# Varying a nanobody against an HTH cro/C1-type domain-containing protein

Target sequence: MTLSIDARALVIESIQDGLAQGTLEIGEAVRRLRVEVTGLHQSQFAKMCKISVRTLVHIEHGEGNQTLKSLNSVFRPFGLKMGVVRIRRDFS

Starting nanobody: QLQLVESGGGLVQAGGSMRLSCAASGTSSPDMVGWHRQAPGKQRELVAKIVAEFPSYDDSVKGRFTISRDNTKNTVYLQMNSLKVEDTAVYYCAAFKLDNIAKTYWGQGTQVTVSS

The predicted pose of the binder on its target:
């Protein structure tokens, strides 16, 4: 079975690569994890991540002062956390 | 690891009801659980899933099927009402964790047969 199972893993890998290369904004990455991996509405996803809906909306839109703690709360369910990468010029 | 055991299948007349169970055993609870079905000669298809406490359904079963979760028993249920002959299939539960989404755990399947 089923062609859709592996598609979720590919989505997460694509998001990680985009963030590491600086080609994907953090807010859009969060939106894609919510929509493409979980399929949840913002209120549901915020509840799962144990943050307010307002915080999630600001994170997804790249607005306000997001804390490292709130960003990690969003990434933690996926086994991800905020980190640093070496600055590189990889545009292939 | 994680093991899934389906139960509750059998024979039922059209218009009837049946509840399937998917009991999970292992070191942790899965984040997502889905019920799939495979009719003879057809591809396996997702009919219902639950992510955390939030269910969603394929259009073919909306309003007739209800997925629910009992975390104290680590069990997911599929309540199937208003059953139709075209619901006849082997039903499989599948589960995975968001932090290891490449690894999917499958049950052995349970036969549901709807007679007219």
């Amino acid at each position: 079975m089923t062609l859709s199972i592996d598609a979720r893993a590919l989505v997460i890998e694509s998001i990680q690569d985009g963030l590491a290369q600086g080609t994907l904004e953090i807010g859009e990455a969060v939106r894609r994890l919510r929509v493409e991996v979980t399929g949840l509405h913002q209120s549901q996803f915020a509840k799962m991540c144990k943050i307010s809906v307002r915080t999630l909306v600001h994170i997804e839109h790249g607005e306000g002062n997001q804390t490292l703690k709130s960003l990690n709360s969003v990434f933690r369910p996926f086994g991800l956390k905020m980190g640093v990468v070496r600055i590189r010029r990889d545009f292939s | 690891q994680l093991q899934l055991v389906e139960s509750g299948g059998g024979l039922v007349q059209a218009g009837g009801s049946m509840r399937l169970s998917c009991a999970a055993s292992g070191t942790s609870s899965p984040d997502m659980v889905g019920w799939h079905r495979q009719a003879p000669g057809k591809q396996r298809e997702l009919v219902a899933k639950i992510v955390a406490e939030f269910p969603s359904y394929d259009d073919s079963v909306k309003g007739r099927f209800t997925i629910s979760r009992d975390n104290t028993k680590n069990t997911v249920y599929l309540q199937m009402n208003s059953l139709k002959v075209e619901d006849t299939a082997v039903y499989y539960c599948a589960a995975f964790k968001l932090d290891n989404i490449a690894k999917t755990y499958w049950g052995q399947g349970t036969q549901v047969t709807v007679s007219s």

The site combined helices and loops of this HTH cro/C1-type domain-containing protein. The nanobody's CDR2 lay against target L40, Q44, K47 and M48, while CDR3 reached from target I5, R8, A9 and I12 across to T38, M48, P77 and F78.

All structures and all rises or falls in binding were computed, and none was checked by experiment. Numbering is sequential along each chain and follows no antibody scheme. Mutations were always in the nanobody, and each candidate was built on and compared with the best design so far, called the reference.

## CDR2, CDR3 and the nearby CDR1

Candidate 1 combined M32D in CDR1 with E53D and F54L in CDR2. M32 had grazed target R8 and V37, E53 had formed a salt bridge with target K47, and F54 had rested on target L40, Q44 and K47. It scored far below the reference. No reliable pose emerged, so lost packing, a shorter acid and the added charge all remained possible causes.

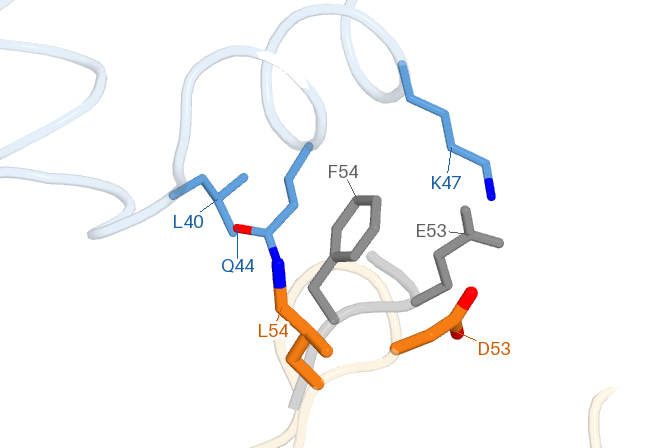
F54L and E53D beside target L40, Q44 and K47, with old side chains gray, new ones orange and target residues blue. In every panel, a dashed line is a polar contact in that particular model; the text goes by what most predictions agree on, which may be fewer bonds.

Candidate 2 carried E53D, at the salt bridge, plus D99T and T104R in CDR3. D99 had skimmed target P77, F78 and G79, and T104 had leaned on target I5. Computed binding held about level. D53 lost the bridge, T99 met target G79, and R104 kept target I5 while hydrogen bonding to the target T2 backbone. Gains and losses may have cancelled, and the reference stayed.

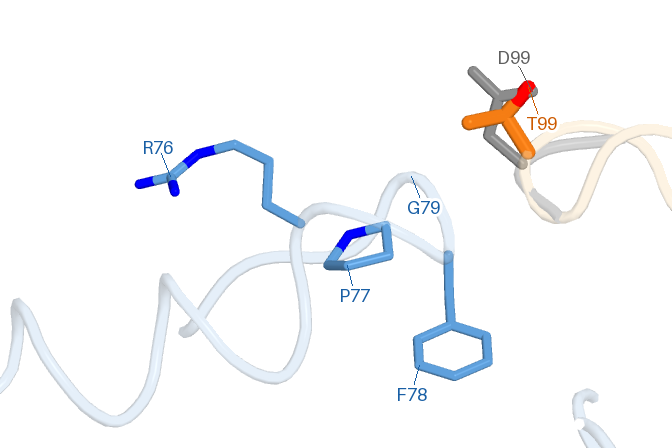
D99T beside target R76, P77, F78 and G79.

Candidate 3 changed the same neighbour of target I5 with T104V alone. It scored about even with the reference and was not kept. Valine preserved the contact, and binder F96 also reached target I5, suggesting that the threonine hydroxyl contributed little in this pose.

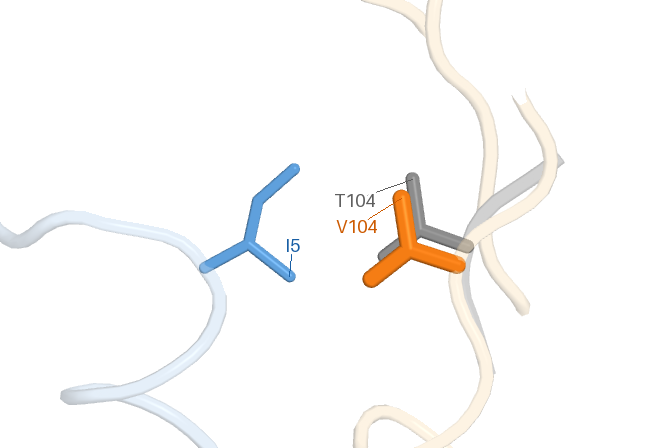
T104V next to target I5.

Candidate 4 brought E53R, D99S and A102I, replacing the partner of target K47 and light CDR3 contacts with target P77 to G79 and A9. Computed binding went down. The complex could not be modelled confidently. Arginine facing a lysine could be repulsive, but that mutation was not isolated.

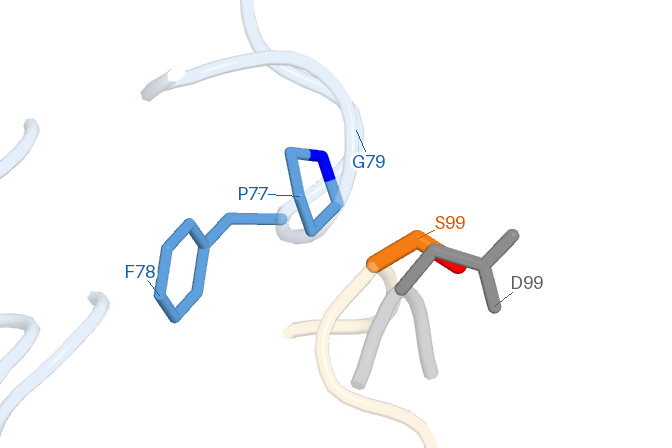
D99S near target P77, F78 and G79.

In candidate 5, L98I altered a CDR3 leucine nestled among target T38, M48, P77 and F78. It scored below the reference, with no dependable pose. Isoleucine is similarly hydrophobic but branches closer to the backbone, so this patch probably cared about shape.

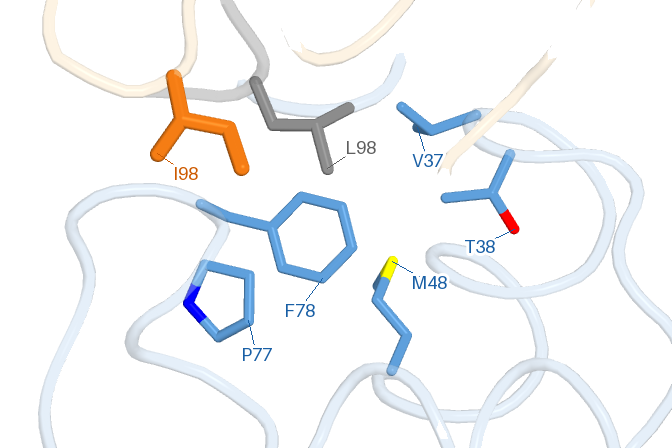
L98I, laid onto the earlier design's pose, among target V37, T38, M48, P77 and F78.

Candidate 6 paired F54L with D99T, at the contacts with target L40, Q44 and K47 and with target P77 to G79. Computed binding went down sharply, and the pose was uncertain. Since D99T had been tolerated in candidate 2, losing the aromatic ring was the likelier cause.

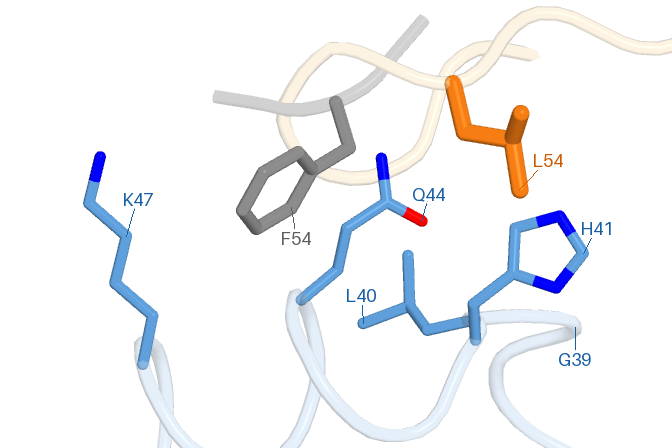
F54L beside target G39, L40, H41, Q44 and K47.

Candidate 7 combined M32A and A102L, whose original residues had only brushed target R8 and V37, and target A9, respectively. It scored far below the reference. No trustworthy pose was obtained, and those faint contacts did not explain so large a drop.

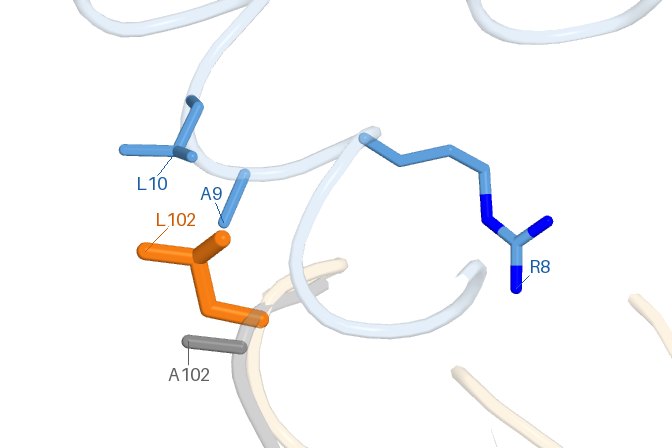
A102L, overlaid on the earlier design's pose, near target R8, A9 and L10.

## The surface facing target T38 and the first helix

Candidate 8 made one CDR2 mutation, K49V, where the lysine had only just reached target T38. Computed binding went up a long way, and this became the reference. V49 lay lightly against target I5 and R8, and the whole nanobody shifted. Binder M32 gained target I5 and V37, and binder H36 gained target S4, while some contacts went, including L98 with target P77. Removing a long, charged side chain probably allowed a better seating, since valine itself touched little.

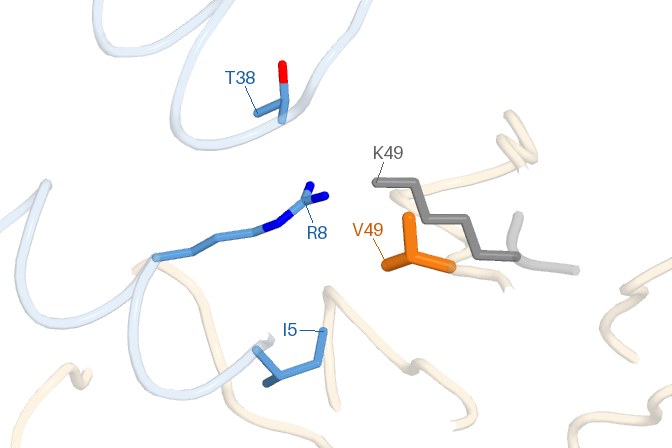
K49V with target I5, R8 and T38.

Candidate 9 added S56Q in CDR2 and K97Y and I101R in CDR3. S56 and K97 had lacked stable contacts, while I101 had rested on target I12 and E13. It scored above the reference and replaced it. Q56 hydrogen bonded to the target T38 backbone and lay against target G39. R101 kept target I12 and hydrogen bonded to target Q16, whereas Y97 found no steady partner. The longer polar side chains plausibly helped, though the credit could not be divided.

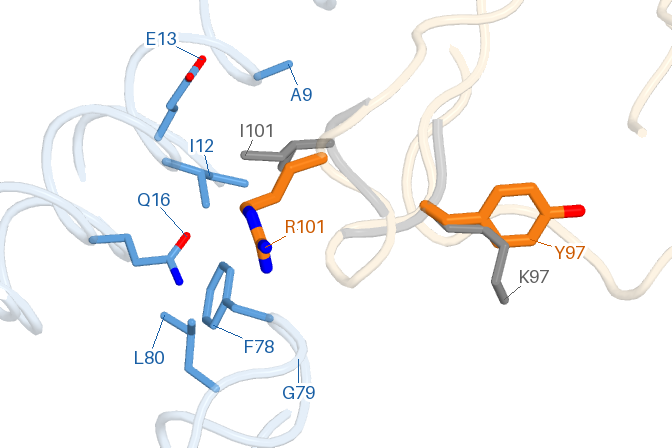
I101R and K97Y with target residues including I12, E13, Q16 and F78.

Candidate 10 introduced F96G and N100R in CDR3. F96 had covered target I5, A9 and I12, and N100 had made no lasting contact. Computed binding went up, and both mutations were carried forward. G96 only grazed target I5 and R8, as R100 did target Q16 and F78. Binder M32 and L46 gained target L3, and binder D58 hydrogen bonded to the target M1 backbone, although binder H36 left target I5. Losing the ring may have let the target's N-terminus settle differently, but N100R could also have contributed.

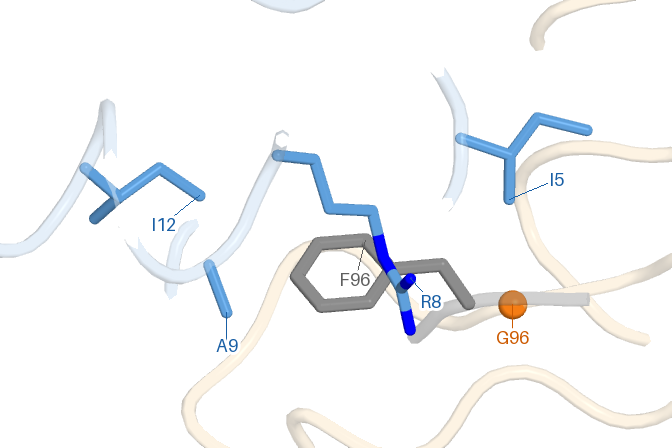
F96G facing target I5, R8, A9 and I12.

## Target D6, R8 and the patch around M48

Candidate 11 carried T104E. By now T104 was hydrogen bonding to target D6 and R8 and sitting against D6. The candidate scored far below the reference. E104 still touched target D6 but lost the hydrogen bonds, and the nanobody's contacts with target L3 disappeared. Placing a carboxylate beside an aspartate probably added repulsion.

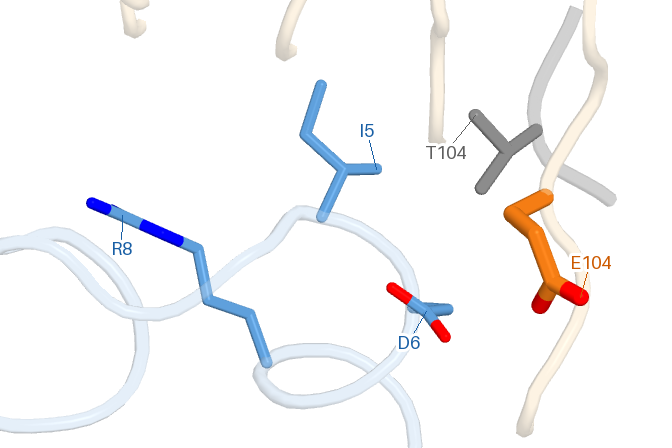
T104E beside target I5, D6 and R8.

Candidate 12 joined V51Y, at a CDR2 contact with target T38 and L40, to T104A, at the partner of target D6 and R8. Computed binding dropped steeply. Y51 extended its reach to target M48, while A104 touched target I5 and D6 and hydrogen bonded only through its backbone, to D6. Contacts with target L3 were lost again. Either the tyrosine's bulk or the missing threonine hydroxyl could have been responsible.

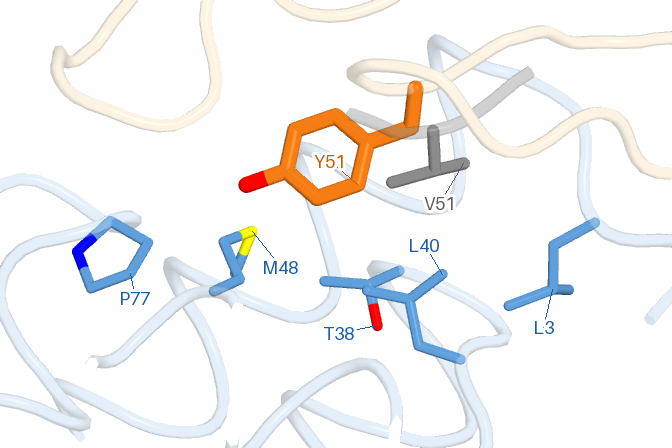
V51Y among target L3, T38, L40, M48 and P77.

In candidate 13, L98H and D99E replaced a leucine seated on target T38, M48 and F78 and an aspartate at the edge of target P77 to G79. The result was far below the reference. H98 touched target V37 and F78 but gave up T38 and M48, and E99 remained peripheral. A polar ring likely suited this greasy patch poorly, consistent with the preference for leucine in candidate 5.

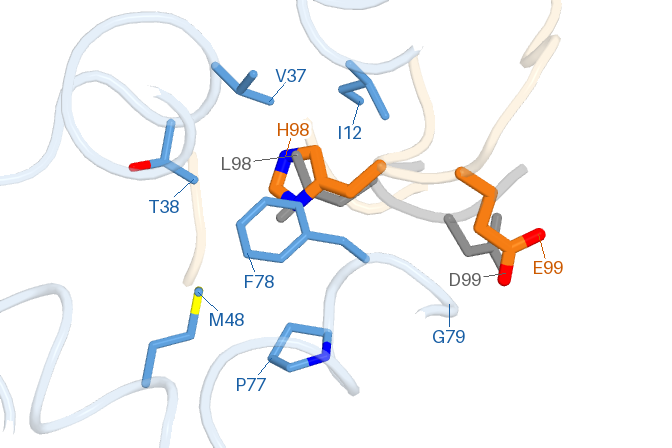
L98H and D99E with target residues including V37, T38, M48 and F78.

## The target's N-terminus and the flanking helices

Candidate 14 combined G34W in CDR1 with V49F and V51F. G34 had grazed target I5, V49 had brushed target M1, L3 and I5, and V51 had rested on target T38 and L40. Computed binding went far down, and no convincing pose was found. The added rings may have overcrowded a surface that had fitted with small residues.

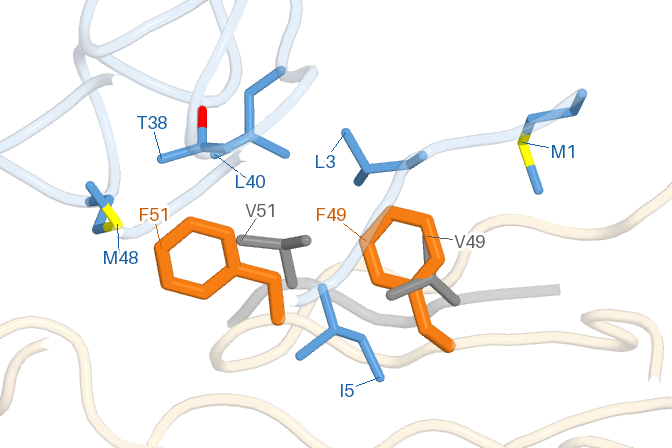
V51F and V49F near target M1, L3, I5, T38, L40 and M48.

Candidate 15 contained M32H, G34Y and E53Y. M32 had lain against target L3, G34 had been just within reach of target I5, and E53 had paired with target K47. It scored far below the reference. In a shifted pose, Y34 pressed on target I5, H32 merely skimmed target R8, and Y53 had no stable partner. Crowding at binder position 34 would fit candidate 14 too, though the lost packing and salt bridge were also plausible causes.

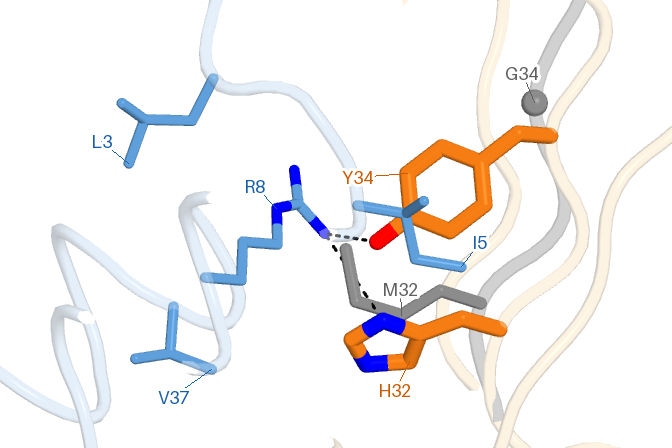
M32H and G34Y beside target L3, I5, R8 and V37.

Candidate 16 made the single mutation F54M, at the ring lying on target L40, Q44 and K47. Computed binding fell a long way. Methionine retained target L40 and Q44 but not K47, and contacts with target M1 and L3 were lost elsewhere. Together with the F54L candidates, this suggested that an aliphatic chain could not replace the broad, rigid ring.

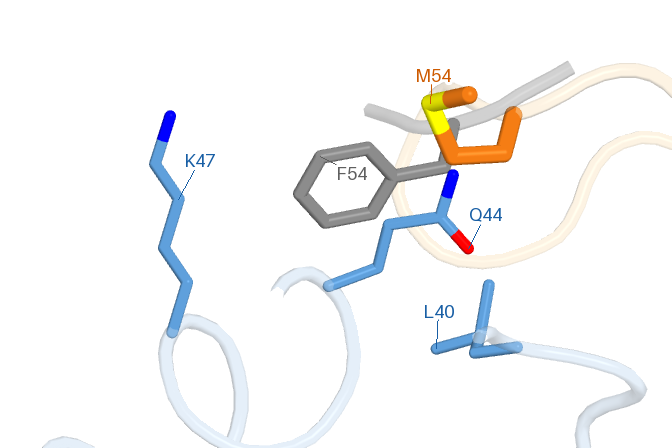
F54M against target L40, Q44 and K47.

Candidate 17 combined Y97R, R101I and K103D, at CDR3 residues whose backbones had each hydrogen bonded to target R8. It scored below the reference. I101 lay on target I12 and E13, while R97 and D103 had no steady contacts. Because the lost bonds had come from the backbone, the side chains probably acted indirectly, through the loop's shape or placement.

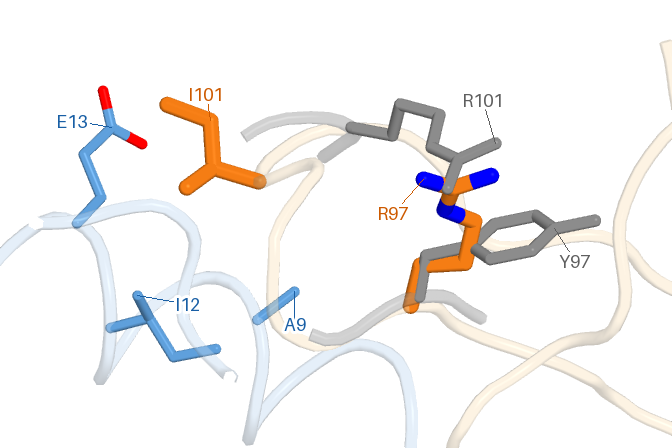
R101I and Y97R near target A9, I12 and E13, with the old binder laid onto the new pose.

## The whole interface

Candidate 10 was the best design overall. It carried K49V, S56Q, F96G, K97Y, N100R and I101R, scored far above the start, and had a confidently predicted interface.

Final nanobody: QLQLVESGGGLVQAGGSMRLSCAASGTSSPDMVGWHRQAPGKQRELVAVIVAEFPQYDDSVKGRFTISRDNTKNTVYLQMNSLKVEDTAVYYCAAGYLDRRAKTYWGQGTQVTVSS

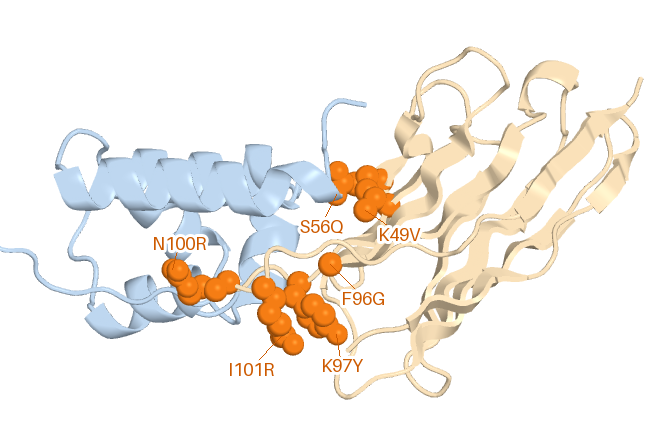
The final complex, with the target pale blue, the binder pale orange and side chains that differ from the start as orange spheres.

The predictions favored specific hydrophobic shapes: phenylalanine at binder position 54 against target L40, Q44 and K47, and leucine at 98 against target T38, M48 and F78. Valine in place of lysine at binder position 49 gave the clearest single gain. Binder V51 and A52 bordered the central patch, while binder M32 and framework L46 covered target L3.

Around this packing, the favored design placed E53 opposite target K47, Q56 and D58 against the backbone of target T38 and M1, and T104 at target D6 and R8. The backbones of binder Y97, R101 and K103 also held target R8, in a loop with glycine at 96. Most of these positions changed only in groups or not at all, so their individual worth was less certain.

The predictions argued against replacing binder F54 with an aliphatic chain, reshaping L98, or putting an acid at 104 beside target D6. More tentatively, they favored keeping binder M32 and avoiding bulky aromatics at 34, 49 and 51.